An aspartate on a short helix, with a second aspartate right beside it, marked the site for this nanobody on its target, a CENP-V/GFA domain-containing protein. All structures and all gains or losses in binding described here were computed, and none was confirmed by measurement.

Target sequence: MESLPEAHPQEDIYEGGCACGALRFRAQGVPKRVGLCHCMTCRRIHGSAFGSYAIYEHDDVEWSGATQAWLSSELGRRHFCPVCGSVAYMEYGDRSEIDMPLGAFDQTGIFEPTYELYCCRKEPWLPRGVRTEFDMDRD

Starting nanobody sequence: QVQLVESGGGLVQAEGSLRLSCLVSGDTSNFRSIGWYRQAPGKQREFVARINSDGRIFYADSVRGRFTISKDNSKKTLYLQMGSLQPEDTAVYYCRLSRSERYWGQGTQVTVSS

Numbering is sequential along each chain and follows no antibody scheme. In the starting model, the target's helical Asp59 took hydrogen bonds from the binder's Ser33 in CDR1 and Ser98 in CDR3. Also in CDR3, Arg96 formed salt bridges with target Asp59 and Asp60, and Arg102 with Asp60 and Glu11. The target loop from Asp94 to Ser96 met Arg50 and Phe58 of CDR2 and Phe47 and Asp61 of the framework. All mutations were in the binder, each made on the best design so far.

The Arg32Tyr/Ser98Arg change decreased the binder's predicted affinity relative to the start. Arg32 in CDR1 had only grazed target Asp59, Val61 and Glu62, while Ser98 had hydrogen-bonded to Asp59. Arginine may have been too long for the serine's place, but the variant could not be placed reliably on the target.

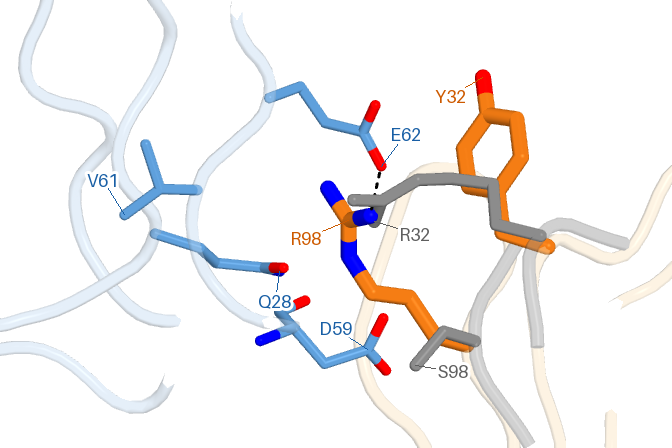
Ser98Arg and Arg32Tyr near target Asp59, Val61 and Glu62, with old side chains gray, new ones orange and target residues blue. The close-ups each come from a single predicted structure, whose polar contacts are dashed; the text follows the consensus of the predictions, so the two can differ.

In the Arg50Ser/Ser98Gly variant, predicted recognition of the target was far poorer than in the starting design. Arg50 had rested against target Arg95 and hydrogen-bonded to its backbone. Serine was probably too short to do the same, and glycine at 98 had no hydroxyl to offer target Asp59.

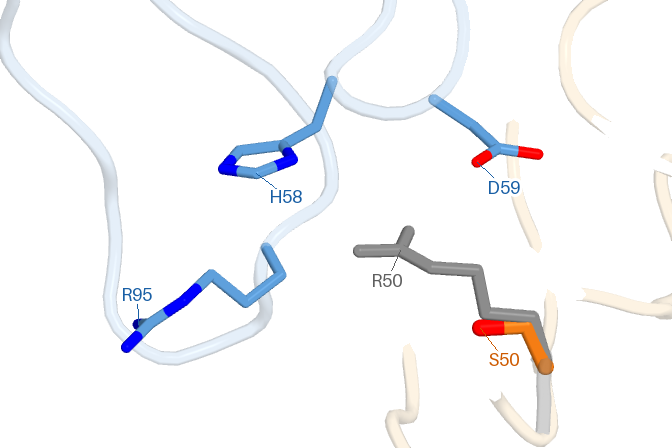
Arg50Ser, overlaid on the earlier pose, with target His58, Asp59 and Arg95.

With Arg32Val/Arg50Gly, the design ranked below the start in predicted binding. Glycine removed the side chain that had reached target Arg95, and valine took a positive charge away from an acidic surface. The contacts did not explain why this loss was milder than the previous one.

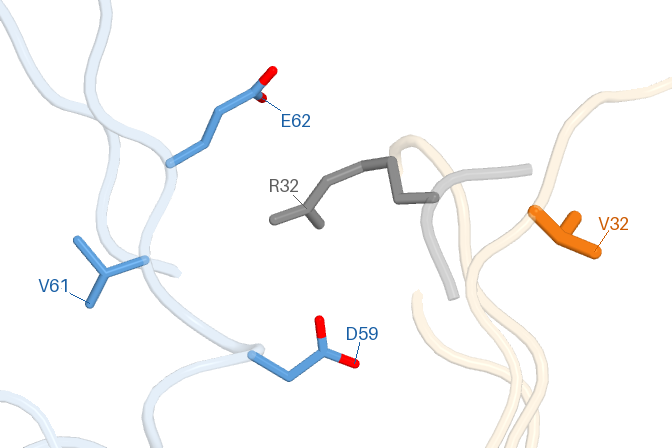
Arg32Val, overlaid on the earlier pose, with target Asp59, Val61 and Glu62.

Carrying Arg50Lys/Phe58Tyr, the nanobody was predicted to bind far worse than the start. Both mutations were conservative, but lysine lacks the flat guanidinium group that may have suited target Arg95. Tyrosine added a hydroxyl to a ring that had lain against target Asp94 and Arg95. Either could have been responsible.

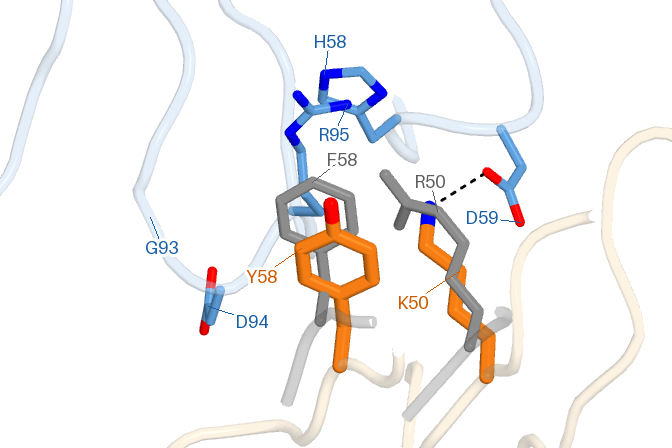
Arg50Lys and Phe58Tyr with target Asp59, Gly93, Asp94 and Arg95.

The Glu101His change in CDR3 lowered predicted affinity relative to the start. Glu101 had only brushed target Gln28, and the variant gave no dependable model of the complex, so the contacts left this result unexplained.

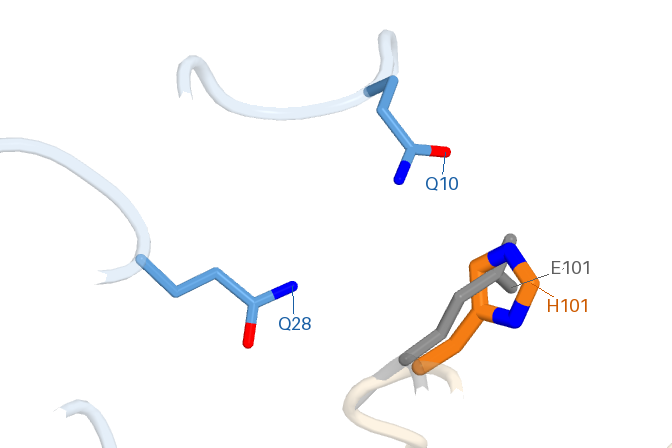
Glu101His, overlaid on the earlier pose, with target Gln10 and Gln28.

In the Tyr59Val variant, predicted recognition improved over the start. This CDR2 position made only glancing contact with target Asp94, before and after. The new contacts appeared in the framework, where Tyr37 settled against target Glu57 and Gln44 hydrogen-bonded to the backbone of target Lys32. The smaller side chain may therefore have acted indirectly, by changing how the nanobody sat. Tyr59Val was carried forward.

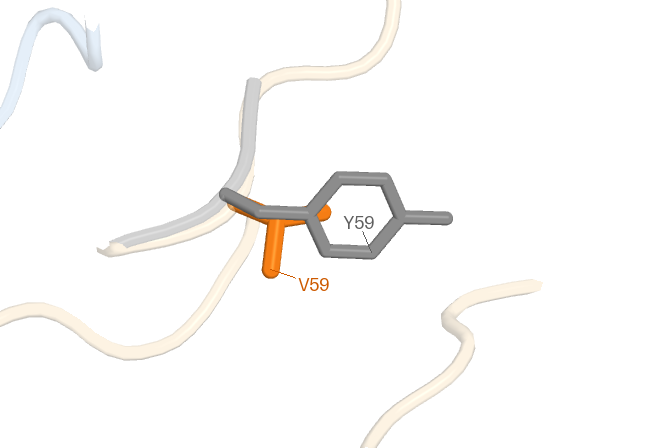
Tyr59Val, with no target residue near enough to be drawn.

With Ser98Glu/Arg102Ile, predicted binding fell far below that of the best design so far. Arg102 had formed salt bridges with target Glu11 and Asp60, which isoleucine cannot do. Glutamate put a negative charge where serine had bonded to target Asp59. Both mutations plausibly worsened the charge match with this acidic patch.

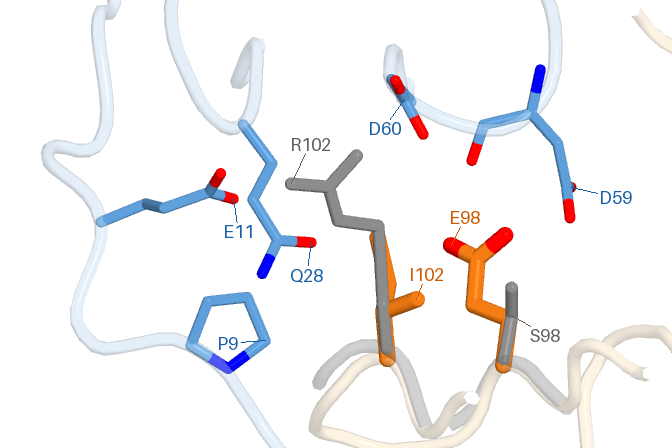
Arg102Ile and Ser98Glu, overlaid on the earlier pose, with target Glu11, Asp59 and Asp60.

Carrying Arg32Trp/Arg50Ser, the nanobody was expected to bind far worse than the Tyr59Val design. In that design, Arg32 had formed a salt bridge with target Glu62, and Arg50 still bonded to the backbone of target Arg95. The replacements removed both charges and probably both interactions.

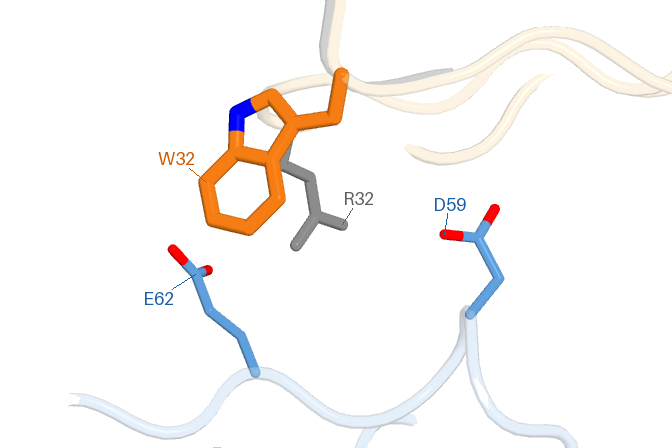
Arg32Trp, overlaid on the earlier pose, with target Asp59 and Glu62.

The Val59His/Arg96Gly change sharply decreased predicted affinity compared with the best design so far. Val59 had hardly met the target, whereas Arg96 had paired with target Asp59 and Asp60 and hydrogen-bonded to the Asp59 backbone. Losing the arginine was the likelier cause, although position 59 had already shown an indirect influence.

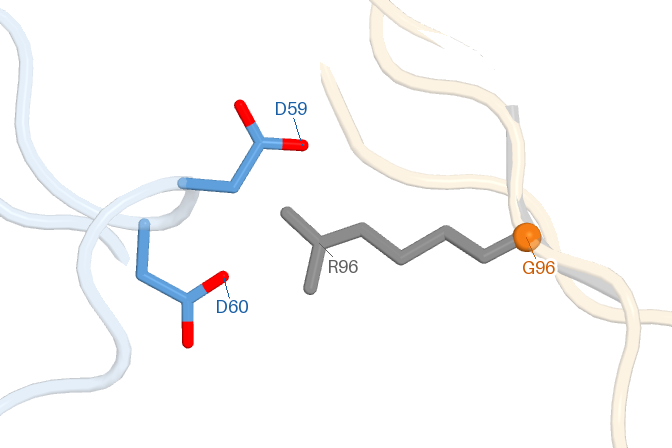
Arg96Gly, overlaid on the earlier pose, with target Asp59 and Asp60.

In the Arg32Lys/Arg99Lys variant, computed recognition improved over the best design so far. Both positions kept their charge, yet the salt bridge from position 32 to target Glu62 faded to a marginal contact, and neither residue at 99 in CDR3 engaged the target consistently. Elsewhere, binder Gln44 gained packing against target Lys32. The local contacts did not explain the gain or show which mutation mattered. Both were kept alongside Tyr59Val.

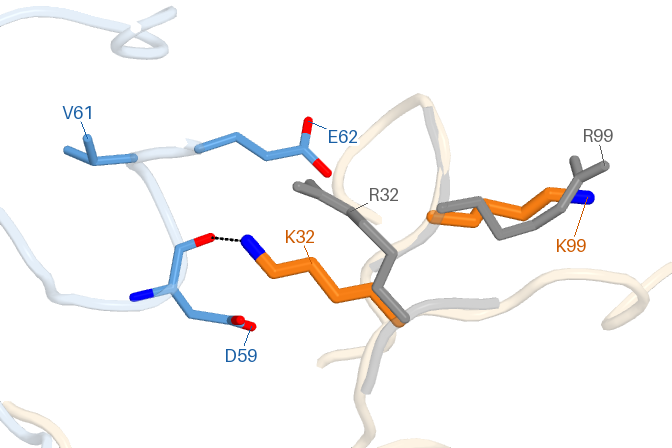
Arg32Lys and Arg99Lys with target Asp59, Val61 and Glu62.

With Ser33Arg/Arg102Phe, the nanobody ranked far below this new best design in predicted binding. Ser33 had hydrogen-bonded to target Asp59, and a much longer side chain may have crowded that spot. Phenylalanine might have mimicked the packing of Arg102 against target Gln28 and Asp60, but could not replace its salt bridge to Asp60.

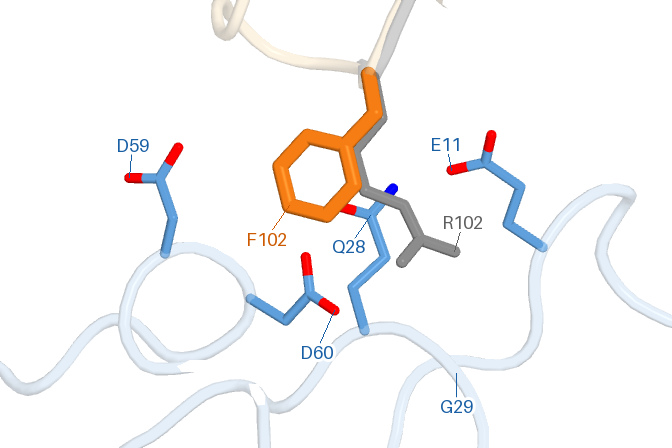
Arg102Phe, overlaid on the earlier pose, with target Glu11, Gln28 and Asp60.

Carrying Arg50Lys/Arg96Tyr, the nanobody was predicted to bind far worse than the best design so far. Arg50 had touched target Asp59 while bonding to the Arg95 backbone, and Arg96 had held both helical aspartates. Tyrosine offered them no countercharge, and lysine may not have spanned helix and loop as arginine had.

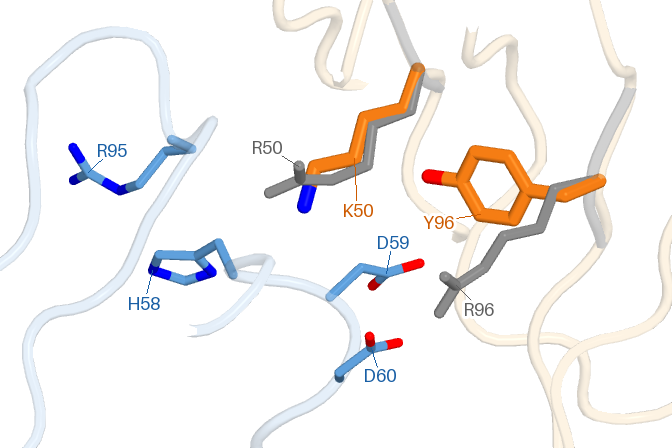
Arg50Lys and Arg96Tyr, overlaid on the earlier pose, with target Asp59, Asp60 and Arg95.

The Arg102Ser change greatly reduced predicted affinity relative to the best design so far. Serine had neither the charge for a salt bridge with target Asp60 nor, presumably, the length to lie along Gln28 and Asp60. As a single mutation, it showed that a change at 102 alone was enough for a large computed loss.

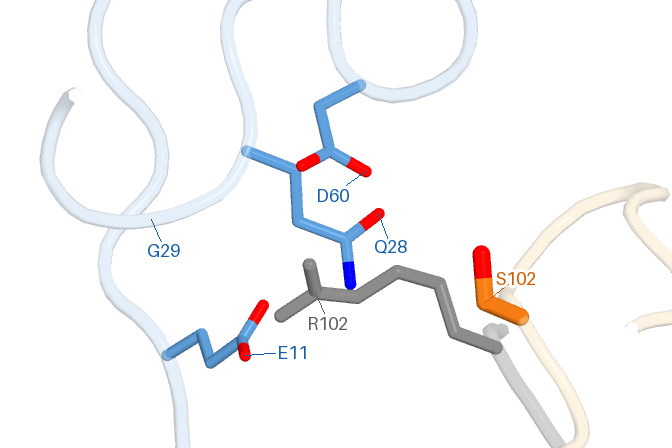
Arg102Ser with target Glu11, Gln28, Gly29 and Asp60.

In the Arg96Gly/Ser98Gly variant, modelled recognition was far poorer than in the best design so far. The mutations stripped away the salt bridges to target Asp59 and Asp60, together with the hydroxyl that had faced Asp59. The glycines may also have made CDR3 more flexible and costlier to hold in place.

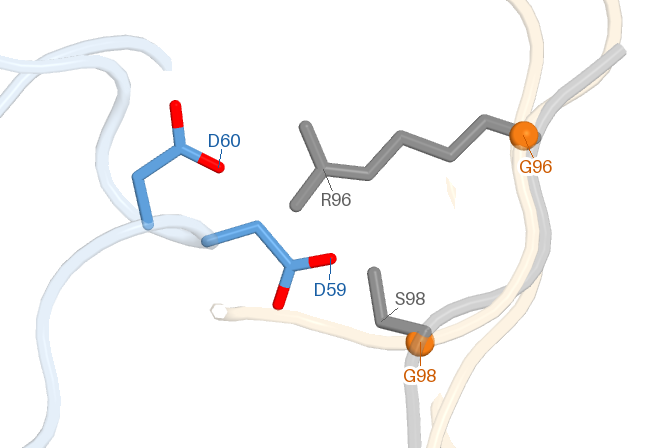
Arg96Gly and Ser98Gly, overlaid on the earlier pose, with target Asp59 and Asp60.

With Arg96Gly/Ser98Asp, the nanobody was expected to rank far below the best design so far as a binder. The Arg96 salt bridges were again removed, and a carboxylate replaced a hydrogen-bond donor beside target Asp59. Repulsion was plausible, but its share could not be separated from the loss of the arginine.

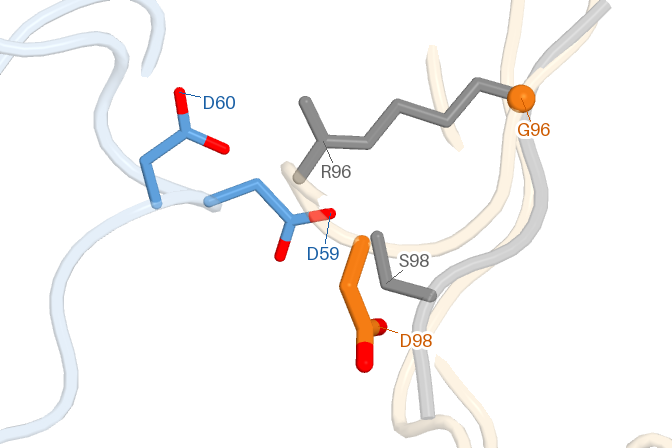
Arg96Gly and Ser98Asp, overlaid on the earlier pose, with target Asp59 and Asp60.

Carrying Phe58Tyr/Arg102His, the nanobody was computed to bind far worse than the best design so far. Phe58 had leaned on target Arg95, and Arg102 had paired with target Asp60. Histidine, shorter and mostly neutral, probably could not sustain that salt bridge, which left the effect of the tyrosine uncertain.

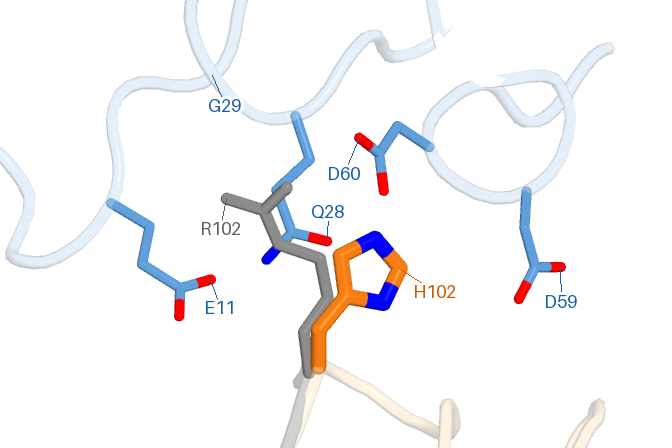
Arg102His, overlaid on the earlier pose, with target Glu11, Gln28 and Asp60.

The Lys32Trp/Phe58Leu change cut predicted affinity steeply compared with the best design so far. Binder Lys32 had only skimmed target Glu62, but tryptophan exchanged its charge for bulk. Leucine removed the aromatic ring that had lain against target Arg95, a kind of surface that arginine often favors. Without a trustworthy model of the variant, neither explanation could be checked.

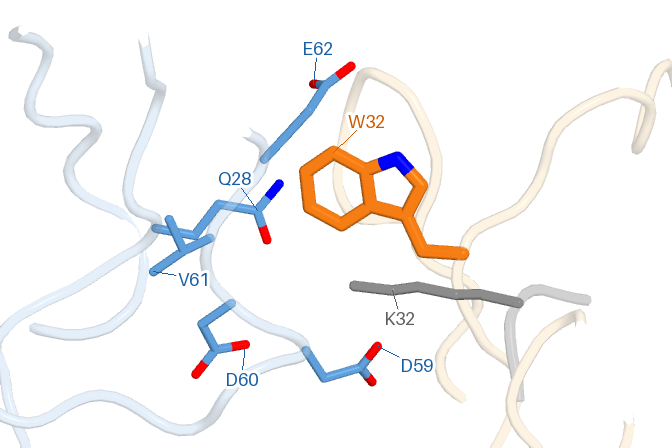
Lys32Trp with target Asp59, Asp60, Val61 and Glu62.

In the Ser98Thr/Arg102Lys variant, predicted recognition improved over the best design so far. Thr98 kept the hydrogen bond to target Asp59 and, with its extra methyl group, also packed against it. Lys102 preserved the salt bridge to target Asp60 and the packing against Gln28 and Asp60, and regained a bridge to Glu11 that Arg102 had made in earlier models. Binder Gln44 lost its packing against target Lys32. Keeping the hydroxyl and the charge while adjusting their shapes seemed to improve the fit, though neither mutation was tested alone. Both were kept.

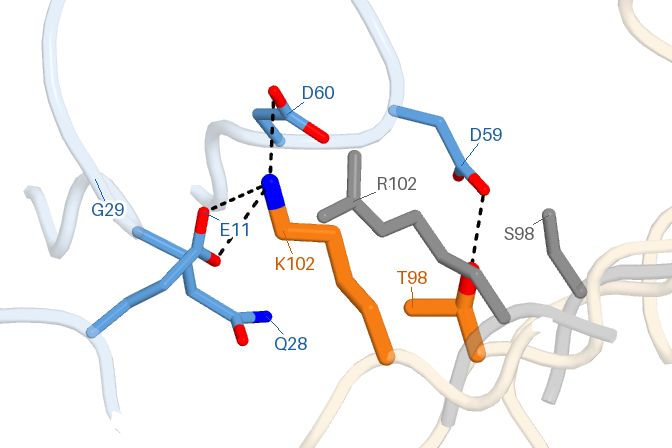
Arg102Lys and Ser98Thr with target Glu11, Gln28, Asp59 and Asp60.

The best design overall carried Arg32Lys/Tyr59Val/Ser98Thr/Arg99Lys/Arg102Lys. It was predicted to bind far better than the start, with moderate confidence in the modelled interface.

Final nanobody sequence: QVQLVESGGGLVQAEGSLRLSCLVSGDTSNFKSIGWYRQAPGKQREFVARINSDGRIFVADSVRGRFTISKDNSKKTLYLQMGSLQPEDTAVYYCRLTKSEKYWGQGTQVTVSS

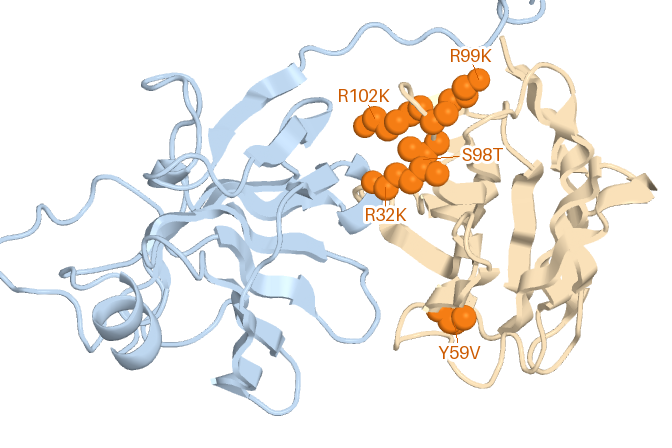
The whole final complex, with the target pale blue, the binder pale orange and the side chains that differ from the start as orange spheres.

The predictions favored a binder that surrounded the target's Asp59 and Asp60 with positive charges and small hydrogen-bond donors. That meant arginine at binder position 96, serine at 33, threonine or serine at 98, and a long cationic side chain at 102, where lysine also reached target Glu11. In the final model, binder Lys32 added a salt bridge to target Asp59 and a hydrogen bond to the Val61 backbone. Binder Arg50 linked target Asp59 to the Arg95 backbone, while the rings of binder Phe58 and Phe47 covered the target loop from Asp94 to Ser96. Valine was favored over tyrosine at binder position 59, apparently for indirect reasons.

The clearest thing to avoid was a short, neutral residue at 102, and Glu101His was also disfavored on its own. On the weaker evidence of paired mutations, the predictions argued against replacing Arg96, Phe58 or Arg50, the last even with lysine. They likewise disfavored other uncharged residues at 102, hydrophobic residues at 32, arginine at 33 or 98, and glycine or an acid at 98.